# A Nanobody Against a Basic Loop: Reading an Interface Through Its Mutations

Target, a phosphoesterase from Anaerobacillus (possibly one domain of it): MKVLIISDSHGLQEELFQVFQRHEQEVEIIIHCGDSELPKRSFSAYENLLIVKGNCDYDPEFKDEIQTTISGLNIFLVHGHMHNVKTSAVRLSYQAEELGANLVCFGHTHVAVTFQENGVLYVNPGSFRMPRKRFERSYAIVEYEGKTATVMYYDHLGNEISDLKSSFILV

Binder, the starting nanobody: QVQLQESGGGLVQAGGSLRLSCAASGNTSIIDVMGWYRQAPGKEREFVAGIYETSKHYADSVKGRFTISRDNAKNTVYLQMNSLKPEDTAVYYCAAKNDDIYRIYWGQGTQVTVSS

Phosphoesterases cut phosphate ester bonds. The nanobody approached this one at a loop running from Arg129 to Glu136. The loop is strongly basic, with Arg132, Lys133 and Arg134 in a row, and Phe135 beside them offers a flat aromatic surface. A second contact area, around Ser162 and Asp163, is polar and partly acidic.

In the starting design, CDR3 did much of the work. The binder's Lys97, Asp99, Asp100 and Tyr102 all met the basic loop, while Val33 in CDR1 and Tyr52 and His57 in CDR2 covered its other side. Binder framework residues Tyr37 and Phe47 lay against Phe135, and Asp60 and Lys63 reached the Ser162 area.

No binding was measured here: the structures and the effects of every mutation alike are computed predictions. Each round changed the best design so far, and a change was kept only if it was predicted to improve on that design. Binder residues are numbered sequentially along the chain, not by an antibody scheme.

## CDR3 and the edge of CDR2

The first round tested K97Y/D99N, both in CDR3. Predicted affinity fell sharply, and the starting design stayed in place. Lys97 had used its side chain to hydrogen-bond to the backbone of the target's Pro131 and Arg134 while lying against Phe135. Asp99 had packed against Arg132, bonded to it through its own backbone, and reached the backbone of Lys133 with its side chain. Neither Tyr97 nor Asn99 could be placed reliably in the model. One likely factor is that asparagine gives up aspartate's negative charge beside a very basic loop, though the two mutations cannot be separated.

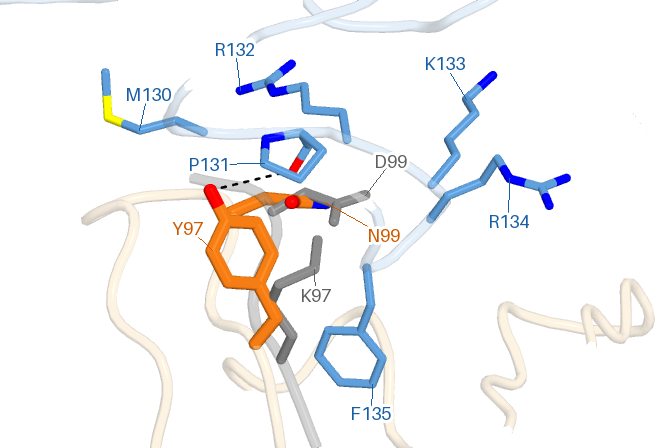
Close-up of K97Y/D99N, with the old side chains in gray, the new ones in orange and target residues Met130 to Phe135 in blue. Only one of the repeated predictions is pictured each time, with dashes for its possible hydrogen bonds; only those that persist from model to model count as bonds in the text.

Round two paired Y52W in CDR2 with D100L in CDR3. The pair was expected to hurt badly and was not kept. Trp52 still packed against the target's Lys133, as Tyr52 had. At position 100, however, the salt bridge between Asp100 and the target's Arg132 was gone, and Leu100 made only slight contact there. New contacts from the binder's Glu44 to Leu157 and from Asp99 to Lys133 did not make up the difference. The lost charge pair is the more visible cause, since leucine cannot replace it.

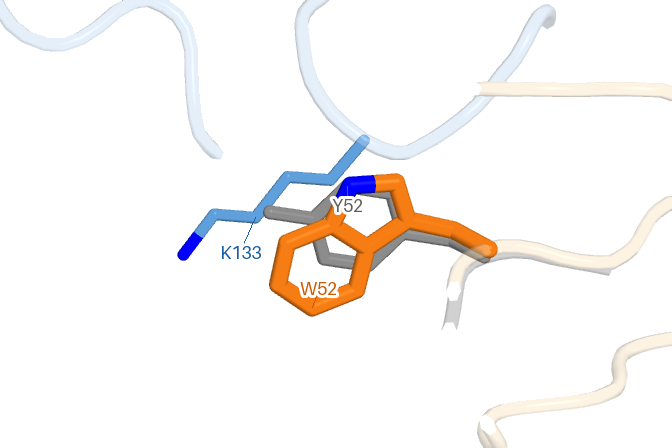
Close-up of Y52W beside the target's Lys133.

## Two glycines and their neighbours

G35E in CDR1 and Y58I in CDR2 came next. Predicted affinity dropped by a large margin, so both were set aside. Gly35 had only grazed the target's Phe135, and Tyr58 had contributed a backbone hydrogen bond to Asp163. The model gave no dependable position for either replacement. Glutamate puts a long, charged side chain where glycine had none, and crowding is a plausible reason for the loss, but the share due to Ile58 is unknown.

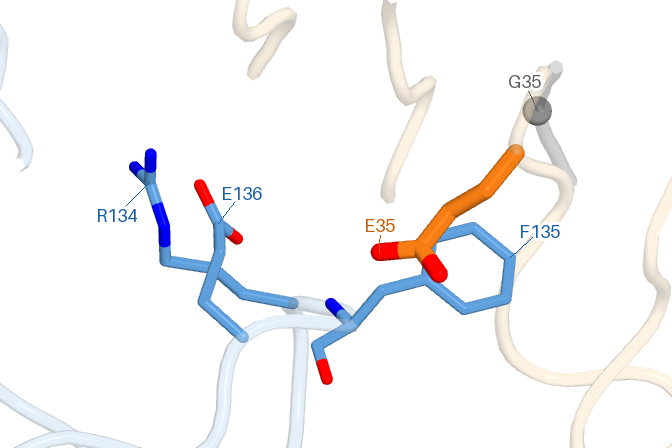
Close-up of G35E, laid onto the earlier design's pose, near the target's Arg134, Phe135 and Glu136.

The fourth round combined G50D in CDR2 with Y102T in CDR3. It, too, was expected to hurt badly, and the best design so far was unchanged. Gly50 had touched Phe135 only lightly, whereas Tyr102 had packed against the target's Arg129 and Met130. Again the new residues could not be located with confidence. Threonine is smaller than tyrosine and has no aromatic ring, so it probably covers less of that surface; Asp50 may have done harm as well.

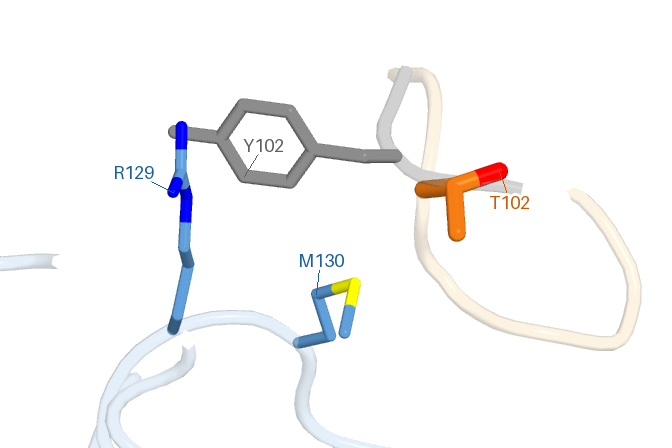
Close-up of Y102T, laid onto the earlier design's pose, near the target's Arg129 and Met130.

## Along CDR3: positions 97, 100 and 102

K97N/Y102P changed two CDR3 positions at once. Predicted affinity fell, though less steeply than in the earlier rounds, and neither mutation was carried forward. Asn97 kept its side-chain hydrogen bond to the backbone of Pro131 and its packing on Phe135, but lost the bond to the backbone of Arg134. Pro102 still lay against Arg129 and Met130. Elsewhere, the binder's Asp32 gained contacts with Arg132 and Lys133, while Lys63 lost its salt bridge with the target's Asp163. Asparagine is shorter than lysine and uncharged, which may explain why it held only one of the two backbone bonds.

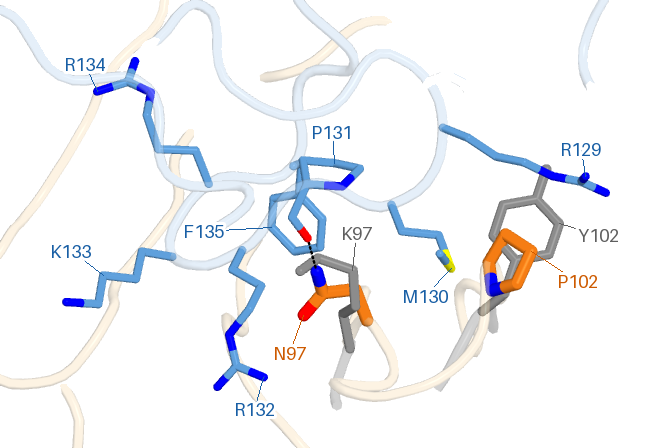
Close-up of K97N/Y102P against target residues Arg129 to Phe135.

Round six tried D100W/Y102F, and a large loss in affinity was predicted. The starting design remained the reference. Trp100 packed against the target's Arg132, but the salt bridge made by Asp100 was gone. Phe102 kept its contact with Met130 and lost the one with Arg129, and the unchanged Lys97 no longer bonded to the backbone of Arg134. The result suggests that aromatic packing on Arg132 is a poor substitute for a negative charge, although Phe102 may share the blame.

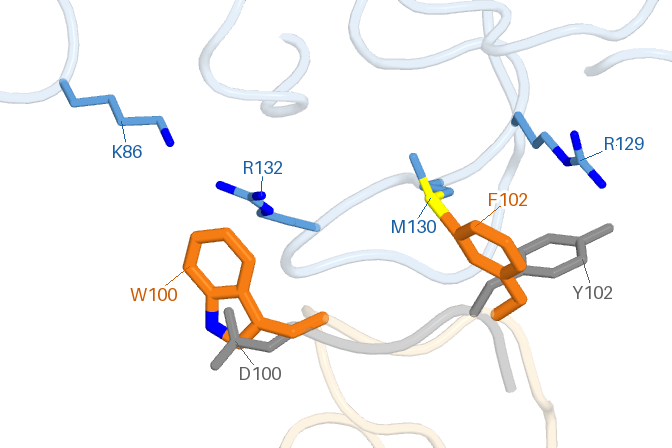
Close-up of D100W/Y102F near the target's Lys86, Arg129, Met130 and Arg132.

## CDR1 position 33 and its surroundings

The seventh round joined V33L in CDR1 to K97R in CDR3. Predicted affinity rose, and the design carrying Leu33 and Arg97 became the best so far. Val33 had packed on the target's Lys133 and Phe135; Leu33 packed on Arg134 and Phe135 instead. Arg97 reproduced all the contacts of Lys97. In addition, the binder's Asp60 gained packing on Ser162 and a hydrogen bond to its backbone, and Tyr102 now touched Pro131. Leucine's larger greasy side chain may suit Phe135 better, but the pair was tested together and neither mutation can claim the gain.

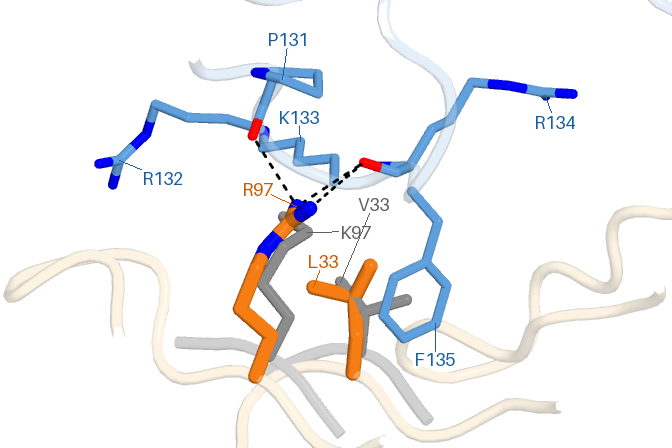
Close-up of V33L/K97R against target residues Pro131 to Phe135.

L33F/R97K followed, the second mutation restoring the original lysine. The combination was expected to hurt badly, so Leu33 and Arg97 stayed. Before the change, Leu33 had lain against Arg134 and Phe135, and Arg97 had held the backbone of Pro131 and Arg134. Afterwards, neither position could be modelled reliably. As lysine had already served at position 97 in the starting design, suspicion falls on Phe33, whose bulky ring may not fit where leucine did.

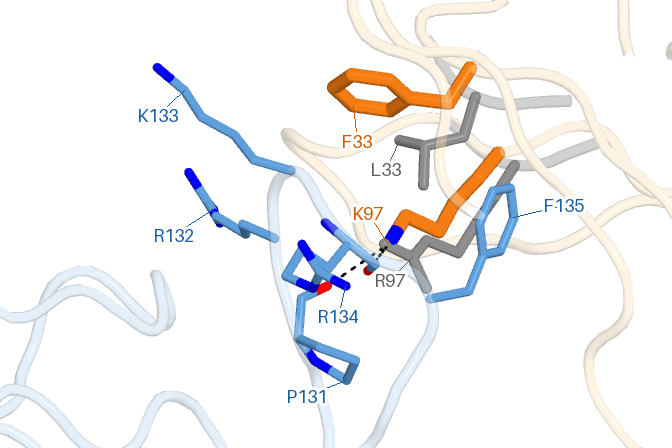
Close-up of L33F/R97K against target residues Pro131 to Phe135.

In round nine, L33Q was joined by H57Y in CDR2. Predicted affinity fell heavily, and the best design so far held. Gln33 formed a side-chain hydrogen bond to the backbone of Lys133 and still touched Phe135, but the whole binder shifted on the target. Tyr57 packed on Lys133, where His57 had packed on Arg134. The binder's Phe47 left Phe135 and Glu136 for Lys133, and Tyr52 lost its contact with Lys133. Polar glutamine is probably a weaker partner for Phe135 than leucine, but Tyr57 may also have driven the shift.

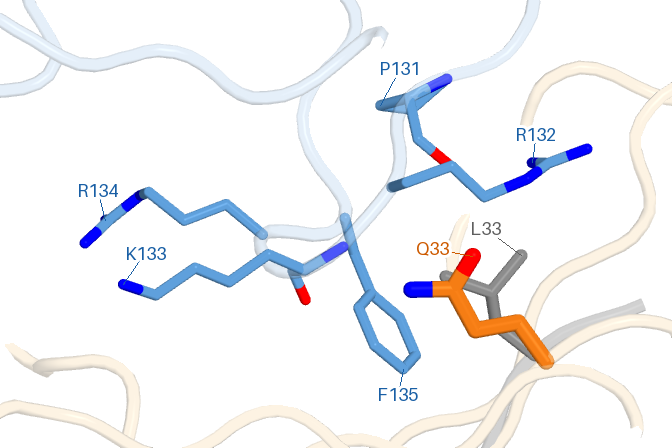
Close-up of L33Q, with the old binder laid onto the new pose, near target residues Pro131 to Phe135.

## The outer end of CDR3

G50S and Y102R were then tested together. They were expected to hurt badly, and neither was retained. Ser50 packed on the target's Phe135, but the binder's Phe47 lost its own contact there. Arg102 kept Met130 while giving up both the packing on Pro131 and the hydrogen bond to its backbone that Tyr102 had made. Asp60 also lost its bond to the backbone of Ser162. New contacts, including one from His57 to Asp163, did not offset this. A positive arginine facing a surface rich in arginine and lysine is likely to be repelled.

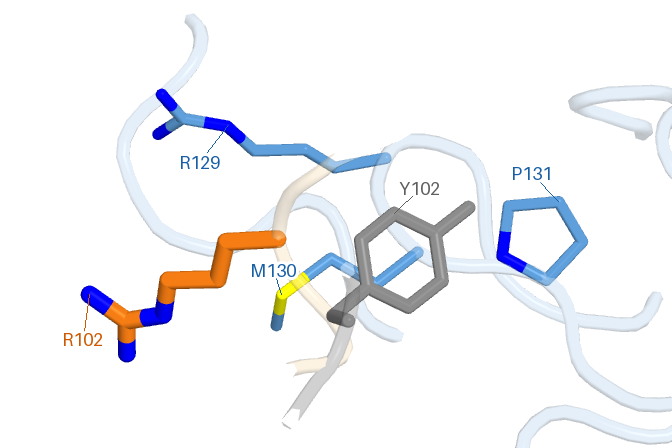
Close-up of Y102R near the target's Arg129, Met130 and Pro131.

The eleventh round made two milder substitutions, D100E/Y102M. Predicted affinity still fell, by a moderate amount, and the best design so far was not replaced. Glu100 preserved the salt bridge with the target's Arg132. Met102 stayed on Met130 but lost Tyr102's packing on Pro131 and the hydrogen bond to its backbone. Because the charge pair survived, the missing tyrosine is the likelier weakness: methionine has no hydroxyl group with which to form that bond. Some cost from Glu100 cannot be excluded.

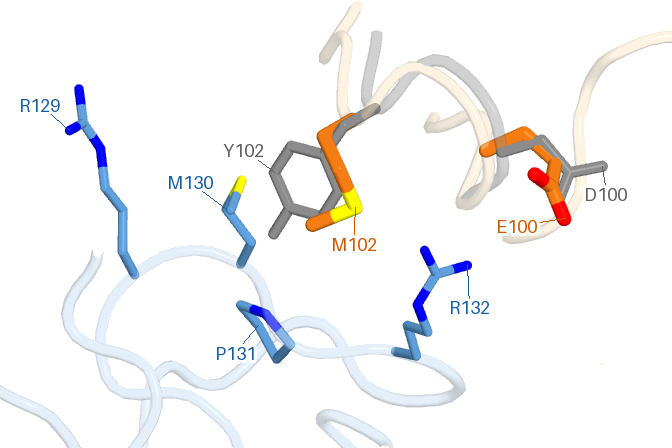
Close-up of D100E/Y102M near the target's Arg129, Met130, Pro131 and Arg132.

## CDR2 position 58 with CDR3 position 97

Round twelve brought Y58V together with R97K. Predicted affinity rose, and Val58 and Lys97 joined Leu33 in a new best design so far. The mutated positions themselves barely explain this: Val58 touched the target's Asp163 as lightly as Tyr58 had, and Lys97 made the same contacts as Arg97. The visible difference was at the unchanged Tyr102, which left Pro131, packed on His110 and Arg132, and gained a hydrogen bond to His110. Those contacts may account for the improvement, but how the mutations led to them is unclear.

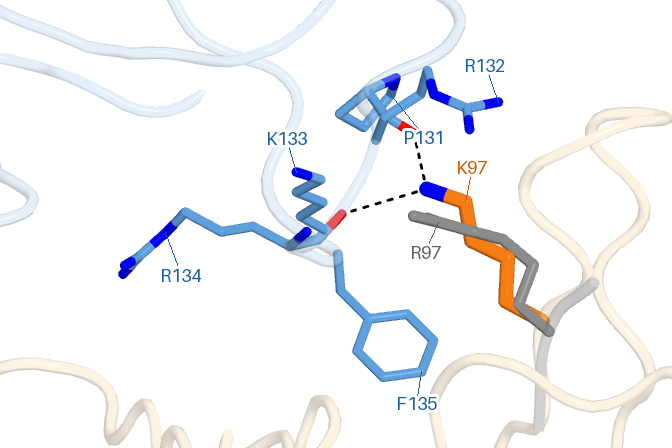
Close-up of R97K against target residues Pro131 to Phe135.

## CDR2 position 52 and the loops beside it

G35K/Y52R placed two positive residues in the binder, one in CDR1 and one in CDR2. A steep loss was predicted, and the mutations were dropped. Gly35 had made slight contact with Phe135, and Tyr52 had packed on the target's Lys133. The model could settle neither new side chain. Charge repulsion from the basic loop is a simple explanation that would apply to both.

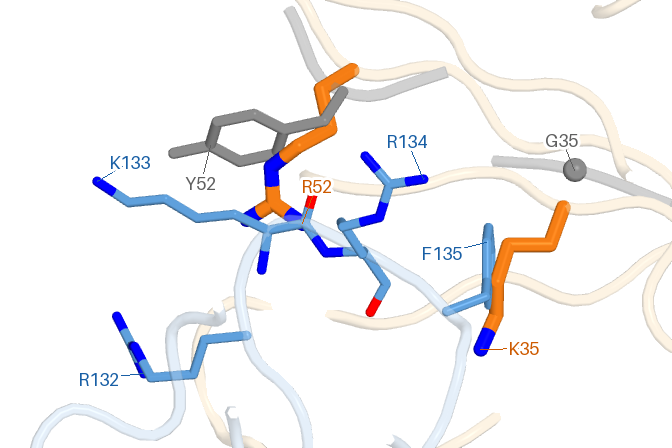
Close-up of G35K/Y52R, laid onto the earlier design's pose, near the target's Arg132, Lys133, Arg134 and Phe135.

The next round shortened two side chains with L33S/Y52T. It was expected to hurt badly, leaving the best design so far untouched. Leu33 had covered Lys133, Arg134 and Phe135; Ser33 reached only Phe135. Thr52 kept little of Tyr52's packing on Lys133. His57 gained a hydrogen bond to the target's Glu136, but Tyr102 lost the one to His110. Both replacements are smaller, so a loss of buried surface is the natural inference.

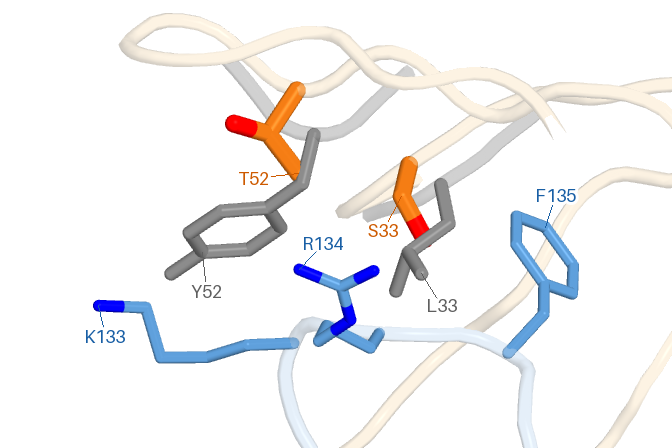
Close-up of L33S/Y52T near the target's Lys133, Arg134 and Phe135.

Y52T returned in round fifteen, now with D99L in CDR3. Predicted affinity again fell by a large margin, and nothing was carried forward. Tyr52 had packed on Lys133, and Asp99 had both packed on Arg132 and bonded to the backbone of Lys133 through its side chain. Neither replacement had a trustworthy position in the model. Leucine has no charge and cannot form that side-chain hydrogen bond, which probably contributed.

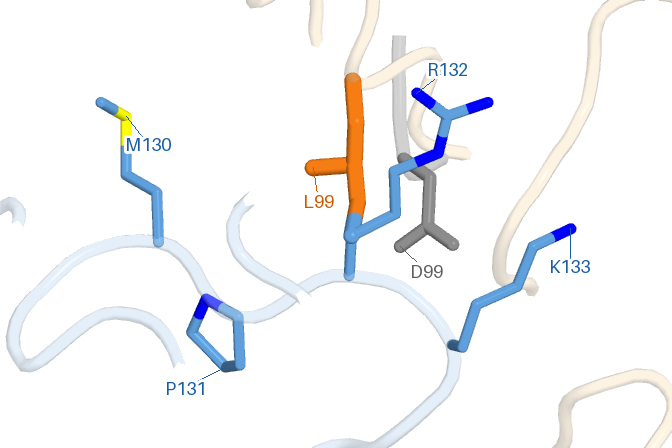
Close-up of D99L near the target's Met130, Pro131, Arg132 and Lys133.

## The final design

The best design overall was the one reached with Y58V/R97K. It differs from the starting nanobody by V33L and Y58V, since position 97 returned to lysine. It is predicted to bind better than the start, and its interface was modelled with confidence.

Final nanobody: QVQLQESGGGLVQAGGSLRLSCAASGNTSIIDLMGWYRQAPGKEREFVAGIYETSKHVADSVKGRFTISRDNAKNTVYLQMNSLKPEDTAVYYCAAKNDDIYRIYWGQGTQVTVSS

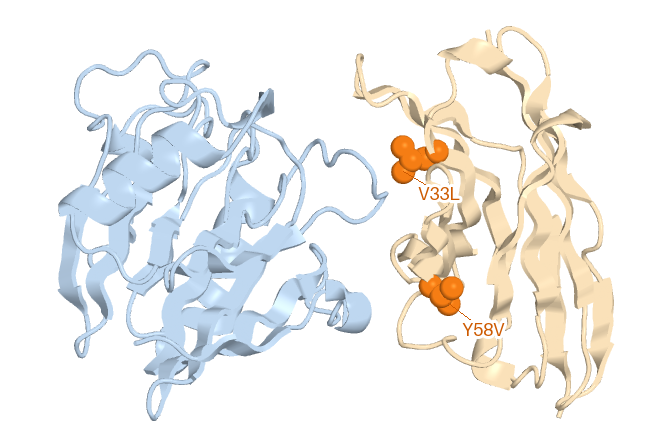
The whole final complex, with the target in pale blue, the binder in pale orange and the side chains that differ from the start as orange spheres.

## What this target wants from a binder

The predictions favor a binder that answers the basic loop with negative charge and covers Phe135 with greasy surface. At position 99, aspartate is favored; neutral asparagine and leucine both came with large predicted losses. At position 100, an acid keeps the salt bridge with Arg132. Leucine and tryptophan lost it, and glutamate kept it in a pair that still fell short, so aspartate remains the safest choice.

Position 97 favors a long, positive side chain that can reach the backbone of Pro131 and Arg134. Lysine and arginine each appeared in an improved design, while asparagine and tyrosine appeared only in weaker ones. Position 102 favors tyrosine: threonine, proline, phenylalanine, arginine and methionine all accompanied losses, though never alone.

Position 33 favors a medium-sized greasy residue, with leucine in the best design. Phenylalanine, glutamine and serine all came with large losses. Tyrosine looks best at position 52, where arginine and threonine fared badly; tryptophan kept the contact with Lys133, and its own effect is unresolved. Glycine is favored at positions 35 and 50, since every side chain tried there coincided with a steep drop. Position 58 seems more permissive, as valine was accepted in the best design, but isoleucine's effect was never isolated.

What to avoid follows from the same picture: added positive charge facing the basic loop, lost acids at positions 99 and 100, and small or polar residues where Phe135 needs cover. Because the mutations were tested in pairs, these remain preferences drawn from predictions, and single mutations would be the clearest way to sharpen them.